A tryptophan on a helix of S-adenosylmethionine decarboxylase proenzyme is the landmark of this binding site, which also takes in a neighbouring strand and an arginine. The binder is a 123-residue nanobody, examined as a ranked series of variants. All structures and binding outcomes here come from prediction, and none has been measured.

Target sequence: MKSLGRHIIAEFYDCNKEILDNVEAIEKSMKEAAYETGATLVNSSFHRFLPYGVSGVVVISESHLTIHTWPEYGYAAVDLFTCGDDVDPWKAFSYLKKILKSQRVHVVEHLRGKYDEIGIPENSPHKMEV

Starting nanobody: QLQLVETGGGLVKPGGSLRLSCVVSGFSLRSNIMAWVRQAPGKELEWVSSIIAVIDEAYYEDSVKGRFTISTDNAKNTLYLQMSSLKPEDTAVYYCARIDVIGRDYPLQIYHWGQGTQVTVSS

Here is the predicted structure of the unmutated complex.
């Protein structure tokens, strides 16, 4: 099944609470996660909330990665959306699990922009080779 | 170009063991959620076990916990299911699958699966 992109929606439970509340650490970690996918970093924006929490986005060449943390619960919500055959969102996922020290996860992968749903021909000989 | 080929099924007595293998080509196990699913005669497809290979985390249906072990060999791009203490109710065709979700609370979306391998547990 061919698609424009791969989108991992991840729950990171039981994370290190100090890391989750550290905007500089979260920004650094998300940028490194982007590099781990093989994507090219374009831009980013991160915001620290009071009394707790960080929200941020990293824009990569054809997609984006996002995070929102709840340090008070040791929880982070993460979206890893990547496009392109040479980009792997699961490398960002494994990196973030390590850095956040998450002990338990829940994850779903969606294929986004499925060729048959948006009208990109799959039956061409060149487009049927993945 | 994408292929999943299951092997290792067979006839075994109750209490016995089998190891299923699934050789995957066309994509990497470490870049996907992988699963074993099964279908007994006249029954619906049942999720058995899943693994996120990149973090080596495995998940099991309650009826197989403690008896089955899912694993991968990344160098061979091969998924395994070690089955022990087999029971007649484990009789089914077992499929290796690439799936969308690890959680047990949602309908399973299977993106790719193999031809299956028959496991028969009988006296």
């Amino acid at each position: 099944m061919k698609s424009l992109g791969r989108h991992i929606i991840a729950e990171f439970y039981d994370c290190n609470k100090e890391i989750l509340d550290n905007v500089e650490a979260i920004e650094k970690s998300m940028k490194e996660a982007a590099y781990e996918t093989g994507a090219t970093l374009v831009n980013s924006s991160f915001h620290r909330f009071l009394p707790y929490g960080v929200s941020g986005v990293v824009v990569i060449s054809e997609s984006h990665l996002t995070i929102h943390t709840w340090p008070e619960y040791g929880y982070a919500a993460v979206d890893l959306f990547t496009c392109g055959d040479d980009v792997d969102p699961w490398k960002a996922f494994s990196y973030l699990k390590k850095i956040l020290k998450s002990q338990r996860v829940h994850v779903v992968e969606h294929l986004r922009g499925k060729y048959d749903e948006i009208g990109i021909p799959e039956n061409s000989p060149h487009k049927m080779e993945v | 170009q994408l292929q999943l080929v299951e092997t290792g099924g067979g006839l075994v007595k109750p209490g016995g063991s089998l190891r299923l293998s699934c050789v995957v080509s066309g994509f990497s196990l470490r870049s996907n959620i992988m699963a074993w699913v099964r279908q007994a005669p006249g029954k619906e497809l049942e999720w058995v076990s899943s693994i996120i290979a990149v973090i080596d985390e495995a998940y099991y249906e309650d009826s197989v916990k403690g008896r089955f072990t899912i694993s991968t060999d990344n160098a061979k791009n091969t998924l395994y299911l070690q089955m022990s203490s087999l029971k007649p109710e484990d009789t089914a065709v077992y499929y290796c699958a690439r799936i969308d979700v690890i959680g047990r609370d949602y309908p399973l979306q299977i993106y790719h699966w193999g031809q299956g391998t028959q496991v028969t547990v009988s006296s």

Residues are numbered sequentially along each chain, not by an antibody scheme. At the start, CDR1 meets target Arg6, Asp88 and Trp90, CDR2 lies along the helix from Trp90 to Lys97, and CDR3 follows the strand around Glu109. Each step makes one mutation in the incumbent, the best design so far.

## Step 1: S31M

Ser31 in CDR1 hydrogen-bonds to target Asp88 and, through its backbone, to Arg6 and Trp90. The binder with S31M is predicted to underperform the incumbent by a wide margin. It cannot be placed reliably on the target, so its contacts are unknown. Loss of the serine hydroxyl is a plausible cause, perhaps compounded by bulk.

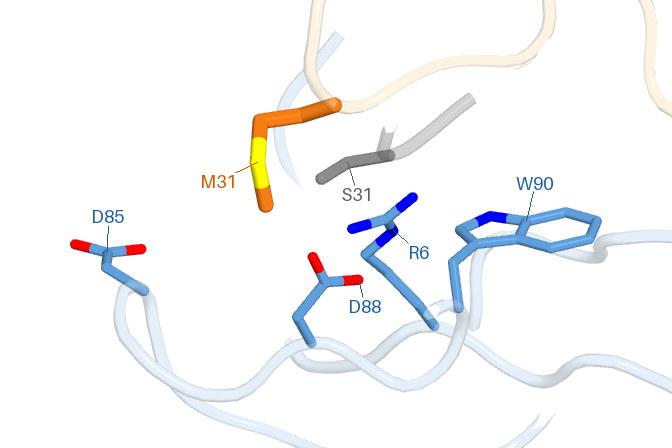
S31M, with the old side chain in gray, the new one in orange, and target Arg6, Asp85, Asp88 and Trp90 in blue. Throughout, dashed lines are the polar contacts of just the one model drawn; the description keeps to bonds found in a majority of the models.

## Step 2: V101A

Val101 in CDR3 rests against target Val108. It would seem that V101A leaves predicted affinity higher, and the mutation is carried forward. Alanine keeps the Val108 contact, so the contacts do not explain the gain. An unbranched side chain may let the loop settle more easily against the strand.

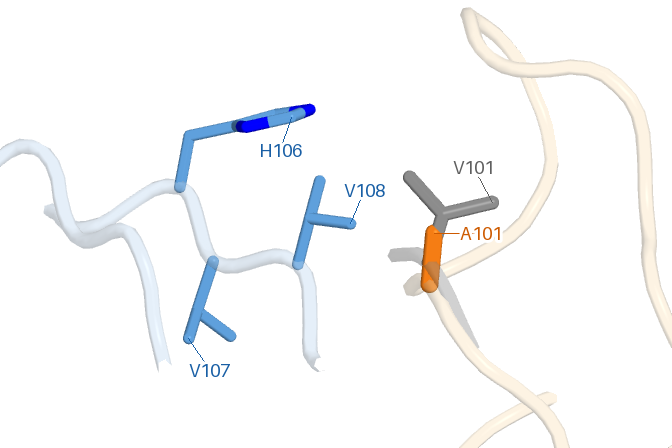
V101A beside target His106, Val107 and Val108.

## Step 3: I33V

Ile33 in CDR1 lies against target Trp90. There is reason to expect that I33V makes binding weaker. Valine still touches the ring, but a salt bridge in the incumbent between binder Arg98 and target Glu109 is lost. The shorter side chain may cover the tryptophan less fully and shift the neighbouring loop.

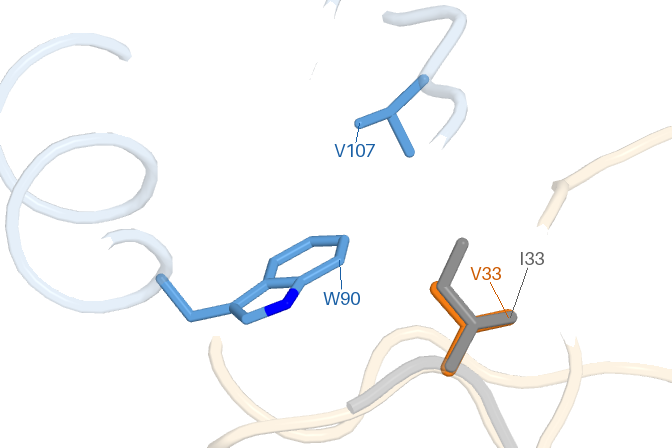
I33V with target Trp90 and Val107.

## Step 4: N32E

Asn32 in CDR1 hydrogen-bonds to target Arg6. Against the incumbent, N32E is predicted to give a much poorer binder. Glutamate forms a salt bridge with Arg6 but also sits close to the negative target Glu109. Binder Arg98 loses its salt bridge to Glu109, and binder His112 loses its hydrogen bond to the backbone of target Met1. Repulsion and these losses probably outweigh the new ion pair.

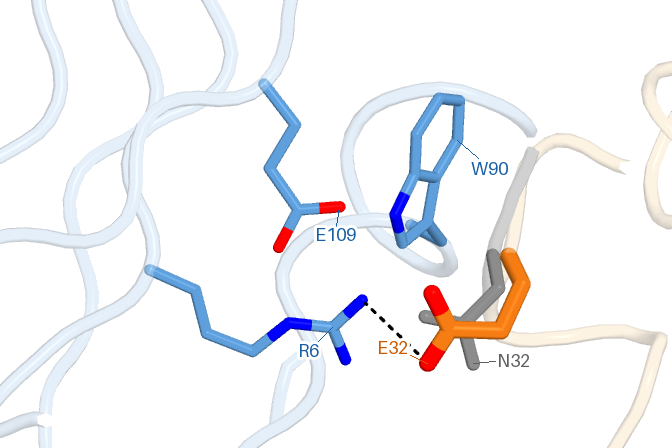
N32E among target Arg6, Trp90 and Glu109.

## Step 5: S31F

S31F puts an aromatic ring in place of the serine that bonds to target Arg6, Asp88 and Trp90. This binder is predicted to fall far short of the incumbent. No dependable model of the complex emerges. Phenylalanine cannot reproduce the hydroxyl's bond to Asp88 and may also crowd the site.

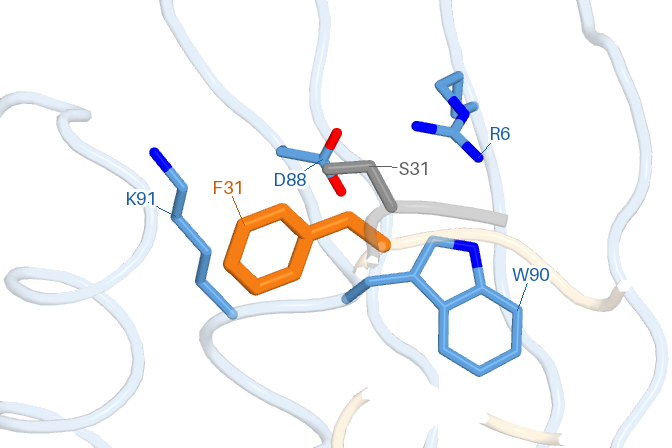
S31F with target Arg6, Asp88, Trp90 and Lys91.

## Step 6: S31H

S31H exchanges the same serine, the partner of target Asp88, for a polar ring. The mutation would seem to leave computed affinity far lower. The binding geometry is again uncertain. Histidine can donate a hydrogen bond, but presumably not from the short distance that suits serine.

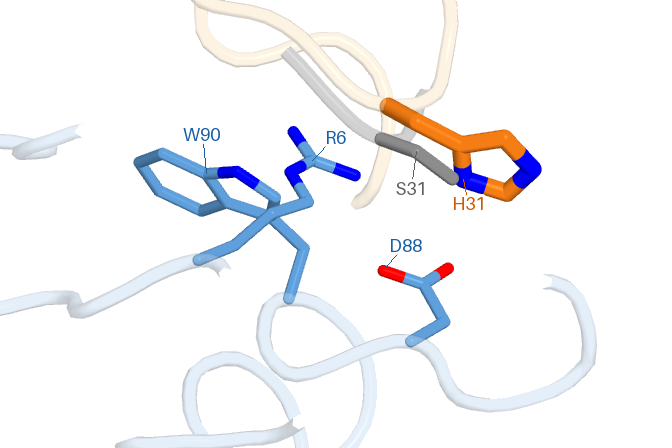
S31H near target Arg6, Asp88 and Trp90.

## Step 7: V54I

Val54 in CDR2 touches Ser94 on the target helix. There is reason to expect that V54I makes binding stronger, and it joins V101A in the incumbent. Isoleucine keeps Ser94 and also reaches target Trp90 and Lys91. Its extra carbon probably buries more of the indole ring and the lysine's aliphatic stem.

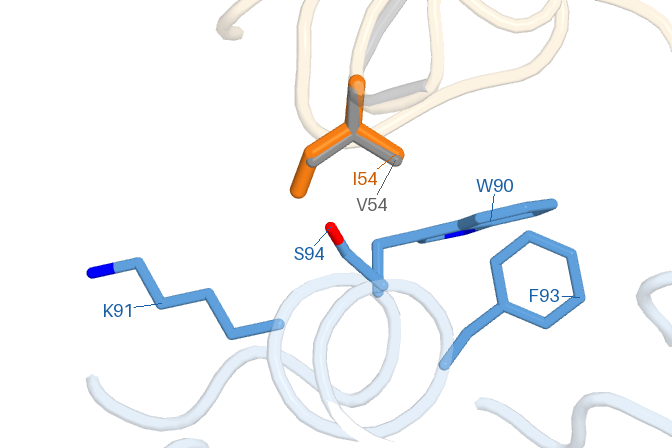
V54I alongside target Trp90, Lys91, Phe93 and Ser94.

## Step 8: I52L

Ile52 in CDR2 contacts target Trp90. Against the incumbent, I52L is predicted to leave binding about unchanged, so isoleucine stays. Leucine adds a contact with target Phe93, and backbone hydrogen bonds appear from binder Ile54 to target Ser94 and from binder Ile102 to target Val107. These additions bring no evident benefit, suggesting that either isomer serves on this aromatic surface.

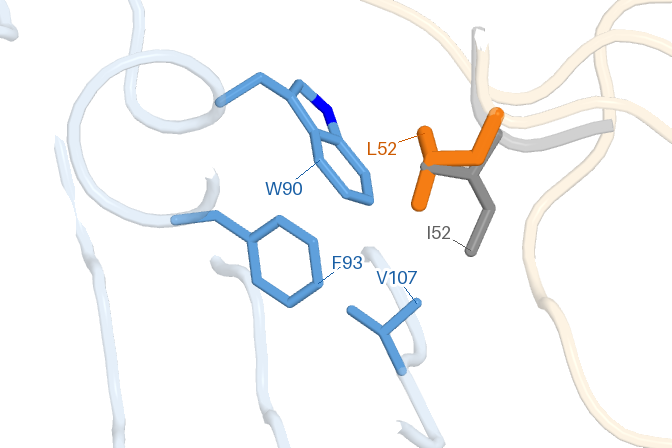
I52L with target Trp90, Phe93 and Val107.

## Step 9: I55A

Ile55 in CDR2 spans target Phe93, Ser94 and Lys97. The binder with I55A is predicted to underperform the incumbent. Alanine retains only Phe93. Elsewhere, binder Glu57 settles against Lys97, and the backbones of binder Ile54 and Ile102 bond to target Ser94 and His106, respectively. These gains apparently cannot replace the lost nonpolar cover over the helix.

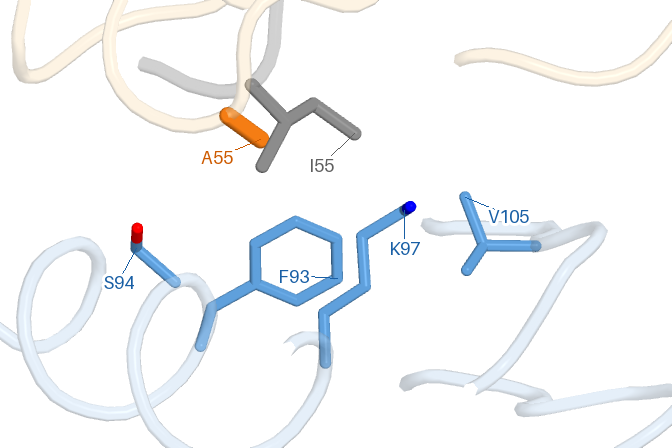
I55A facing target Phe93, Ser94, Lys97 and Val105.

## Step 10: Y59W

Tyr59 in CDR2 only grazes target Val105. It would seem that Y59W leaves modelled affinity about where it was, and the mutation is not kept. Tryptophan is similarly peripheral, which probably explains the indifference, although binder Ser31 gains packing against target Trp90 and the binder Ile54 backbone bonds to target Ser94.

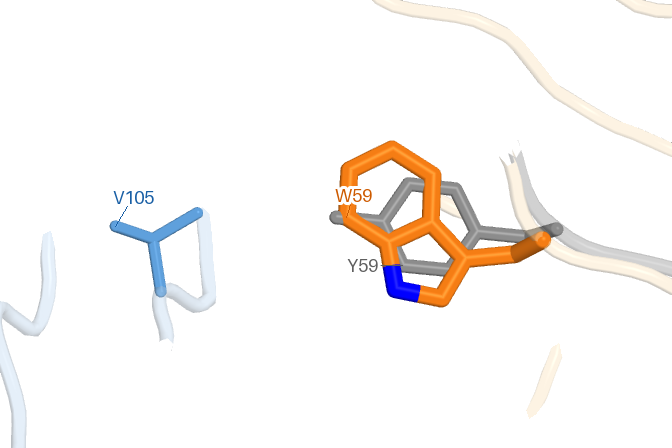
Y59W near target Val105.

## Step 11: S31G

S31G removes the side chain from the serine linked to target Arg6, Asp88 and Trp90. There is reason to expect much weaker binding. Glycine keeps only the backbone bond to Arg6. New contacts from binder Ile52, Glu57 and Ile102 to target Phe93, Lys97 and Val107, respectively, do not compensate. Crowding alone therefore cannot explain position 31: the likely common factor is loss of the serine's hydrogen-bond network.

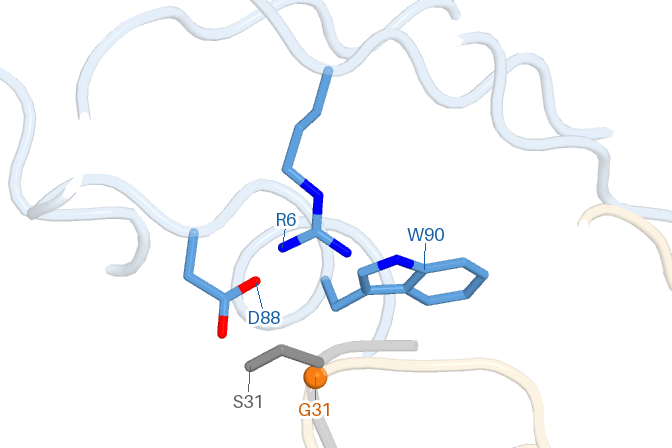
S31G with target Arg6, Asp88 and Trp90.

## Step 12: D100A

Asp100 in CDR3 pairs with target Glu109 through a backbone-to-backbone hydrogen bond. Against the incumbent, D100A is predicted to give a better binder, and it is carried forward with V101A and V54I. The bond persists, and another forms between the backbones of binder Ile102 and target Val107. Removing a negative charge near Glu109 may let CDR3 pair more fully with the strand.

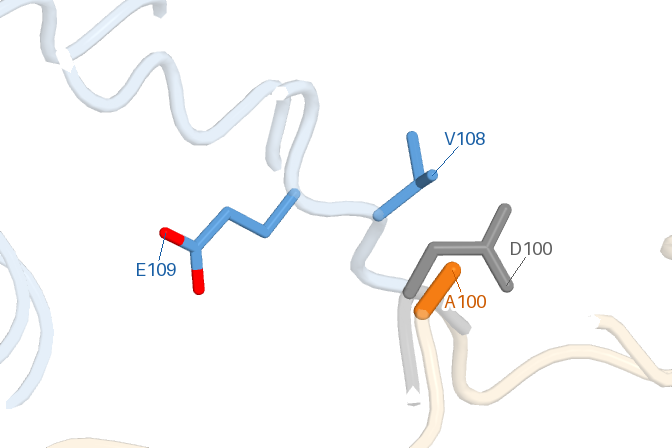
D100A beside target Val108 and Glu109.

## Step 13: R30G

Arg30 in CDR1 makes only glancing contact with target Trp90. The binder with R30G is predicted to roughly match the incumbent, which stays in place. Glycine is just as marginal to Trp90, suggesting that the arginine side chain contributes little.

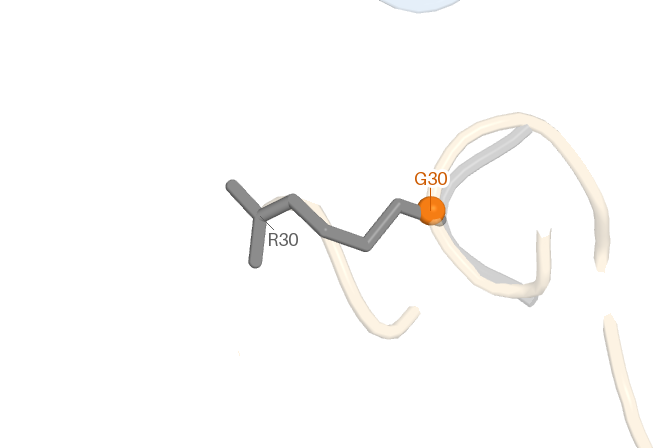
R30G, with no target residue close enough to be drawn.

## Step 14: R30S

R30S puts a small polar residue in place of the same arginine at the fringe of target Trp90. This would seem to leave predicted affinity about where it was, and arginine is retained. Serine also scarcely reaches the ring, consistent with a position outside the main interface.

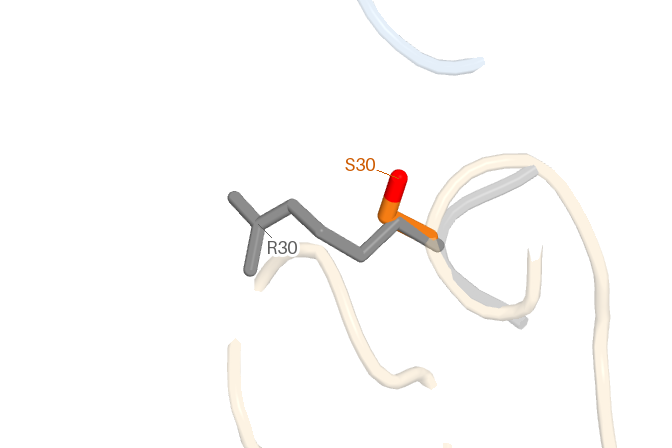
R30S, with no target residue within drawing range.

## Step 15: A100P

Ala100 in CDR3 holds the backbone bond to target Glu109. There is reason to expect that A100P makes binding weaker. The bond survives, so the contacts offer no explanation. Proline is uncharged like alanine, but its ring restricts the backbone and may strain the pairing with the strand.

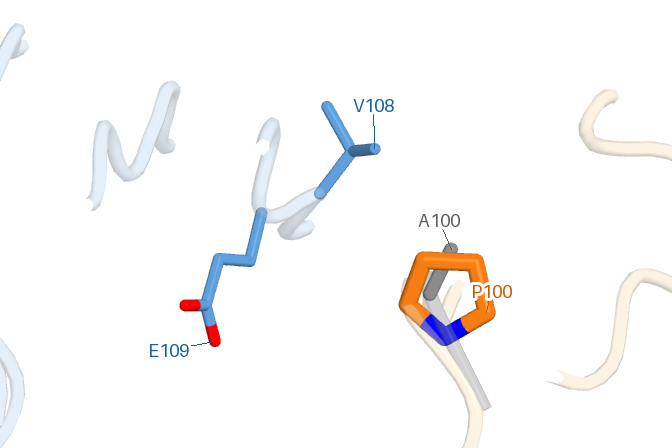
A100P beside target Val108 and Glu109.

## Step 16: I55M

I55M places a flexible, unbranched chain where isoleucine covers target Phe93, Ser94 and Lys97. Against the incumbent, it is predicted to give a poorer binder. Methionine keeps Phe93 and Lys97 but misses Ser94, and binder Ile54 loses contact with target Trp90. Together with I55A, this suggests that the helix needs isoleucine's compact bulk as well as its hydrophobicity.

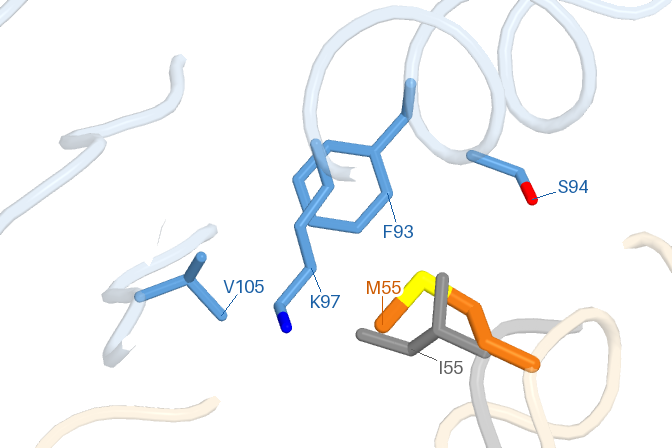
I55M facing target Phe93, Ser94, Lys97 and Val105.

## The final design and the target's preferences

The best design is V54I/D100A/V101A. It has a confidently modelled interface and is predicted to bind far better than the start.

Final nanobody: QLQLVETGGGLVKPGGSLRLSCVVSGFSLRSNIMAWVRQAPGKELEWVSSIIAIIDEAYYEDSVKGRFTISTDNAKNTLYLQMSSLKPEDTAVYYCARIAAIGRDYPLQIYHWGQGTQVTVSS

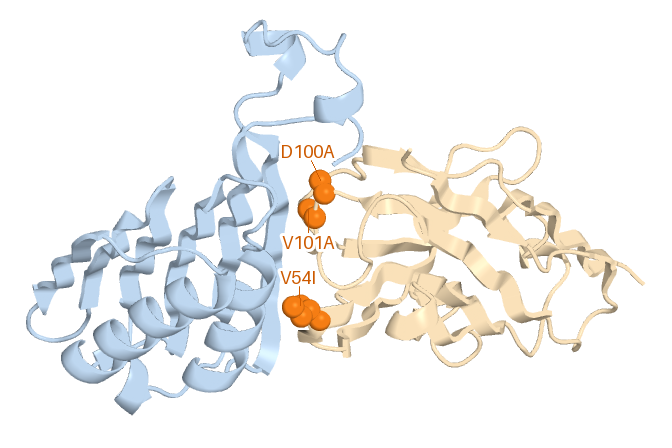
The whole final complex, with the target in pale blue, the binder in pale orange and the V54I/D100A/V101A side chains as orange spheres.

In CDR1, the predictions favor small, neutral hydrogen-bonding residues: Ser31 for target Asp88, Arg6 and Trp90, and Asn32 for Arg6. Over the target helix they favor branched hydrophobic side chains, with isoleucine at binder positions 33, 54 and 55 and either isoleucine or leucine at 52. Binder Glu57 adds a salt bridge to target Lys97, although no mutation tests its value.

Along the target strand, they favor alanine at binder positions 100 and 101, with the backbones of Ala100 and Ile102 pairing to target Glu109 and Val107. Binder Tyr106 and Tyr111, also unvaried, rest on target Val108 and Leu111. Binder positions 30 and 59 tolerate the substitutions tried. The changes to avoid, according to the predictions, are replacing Ser31, placing an acidic side chain near target Glu109, shortening Ile33 or Ile55, and introducing methionine at 55 or proline at 100.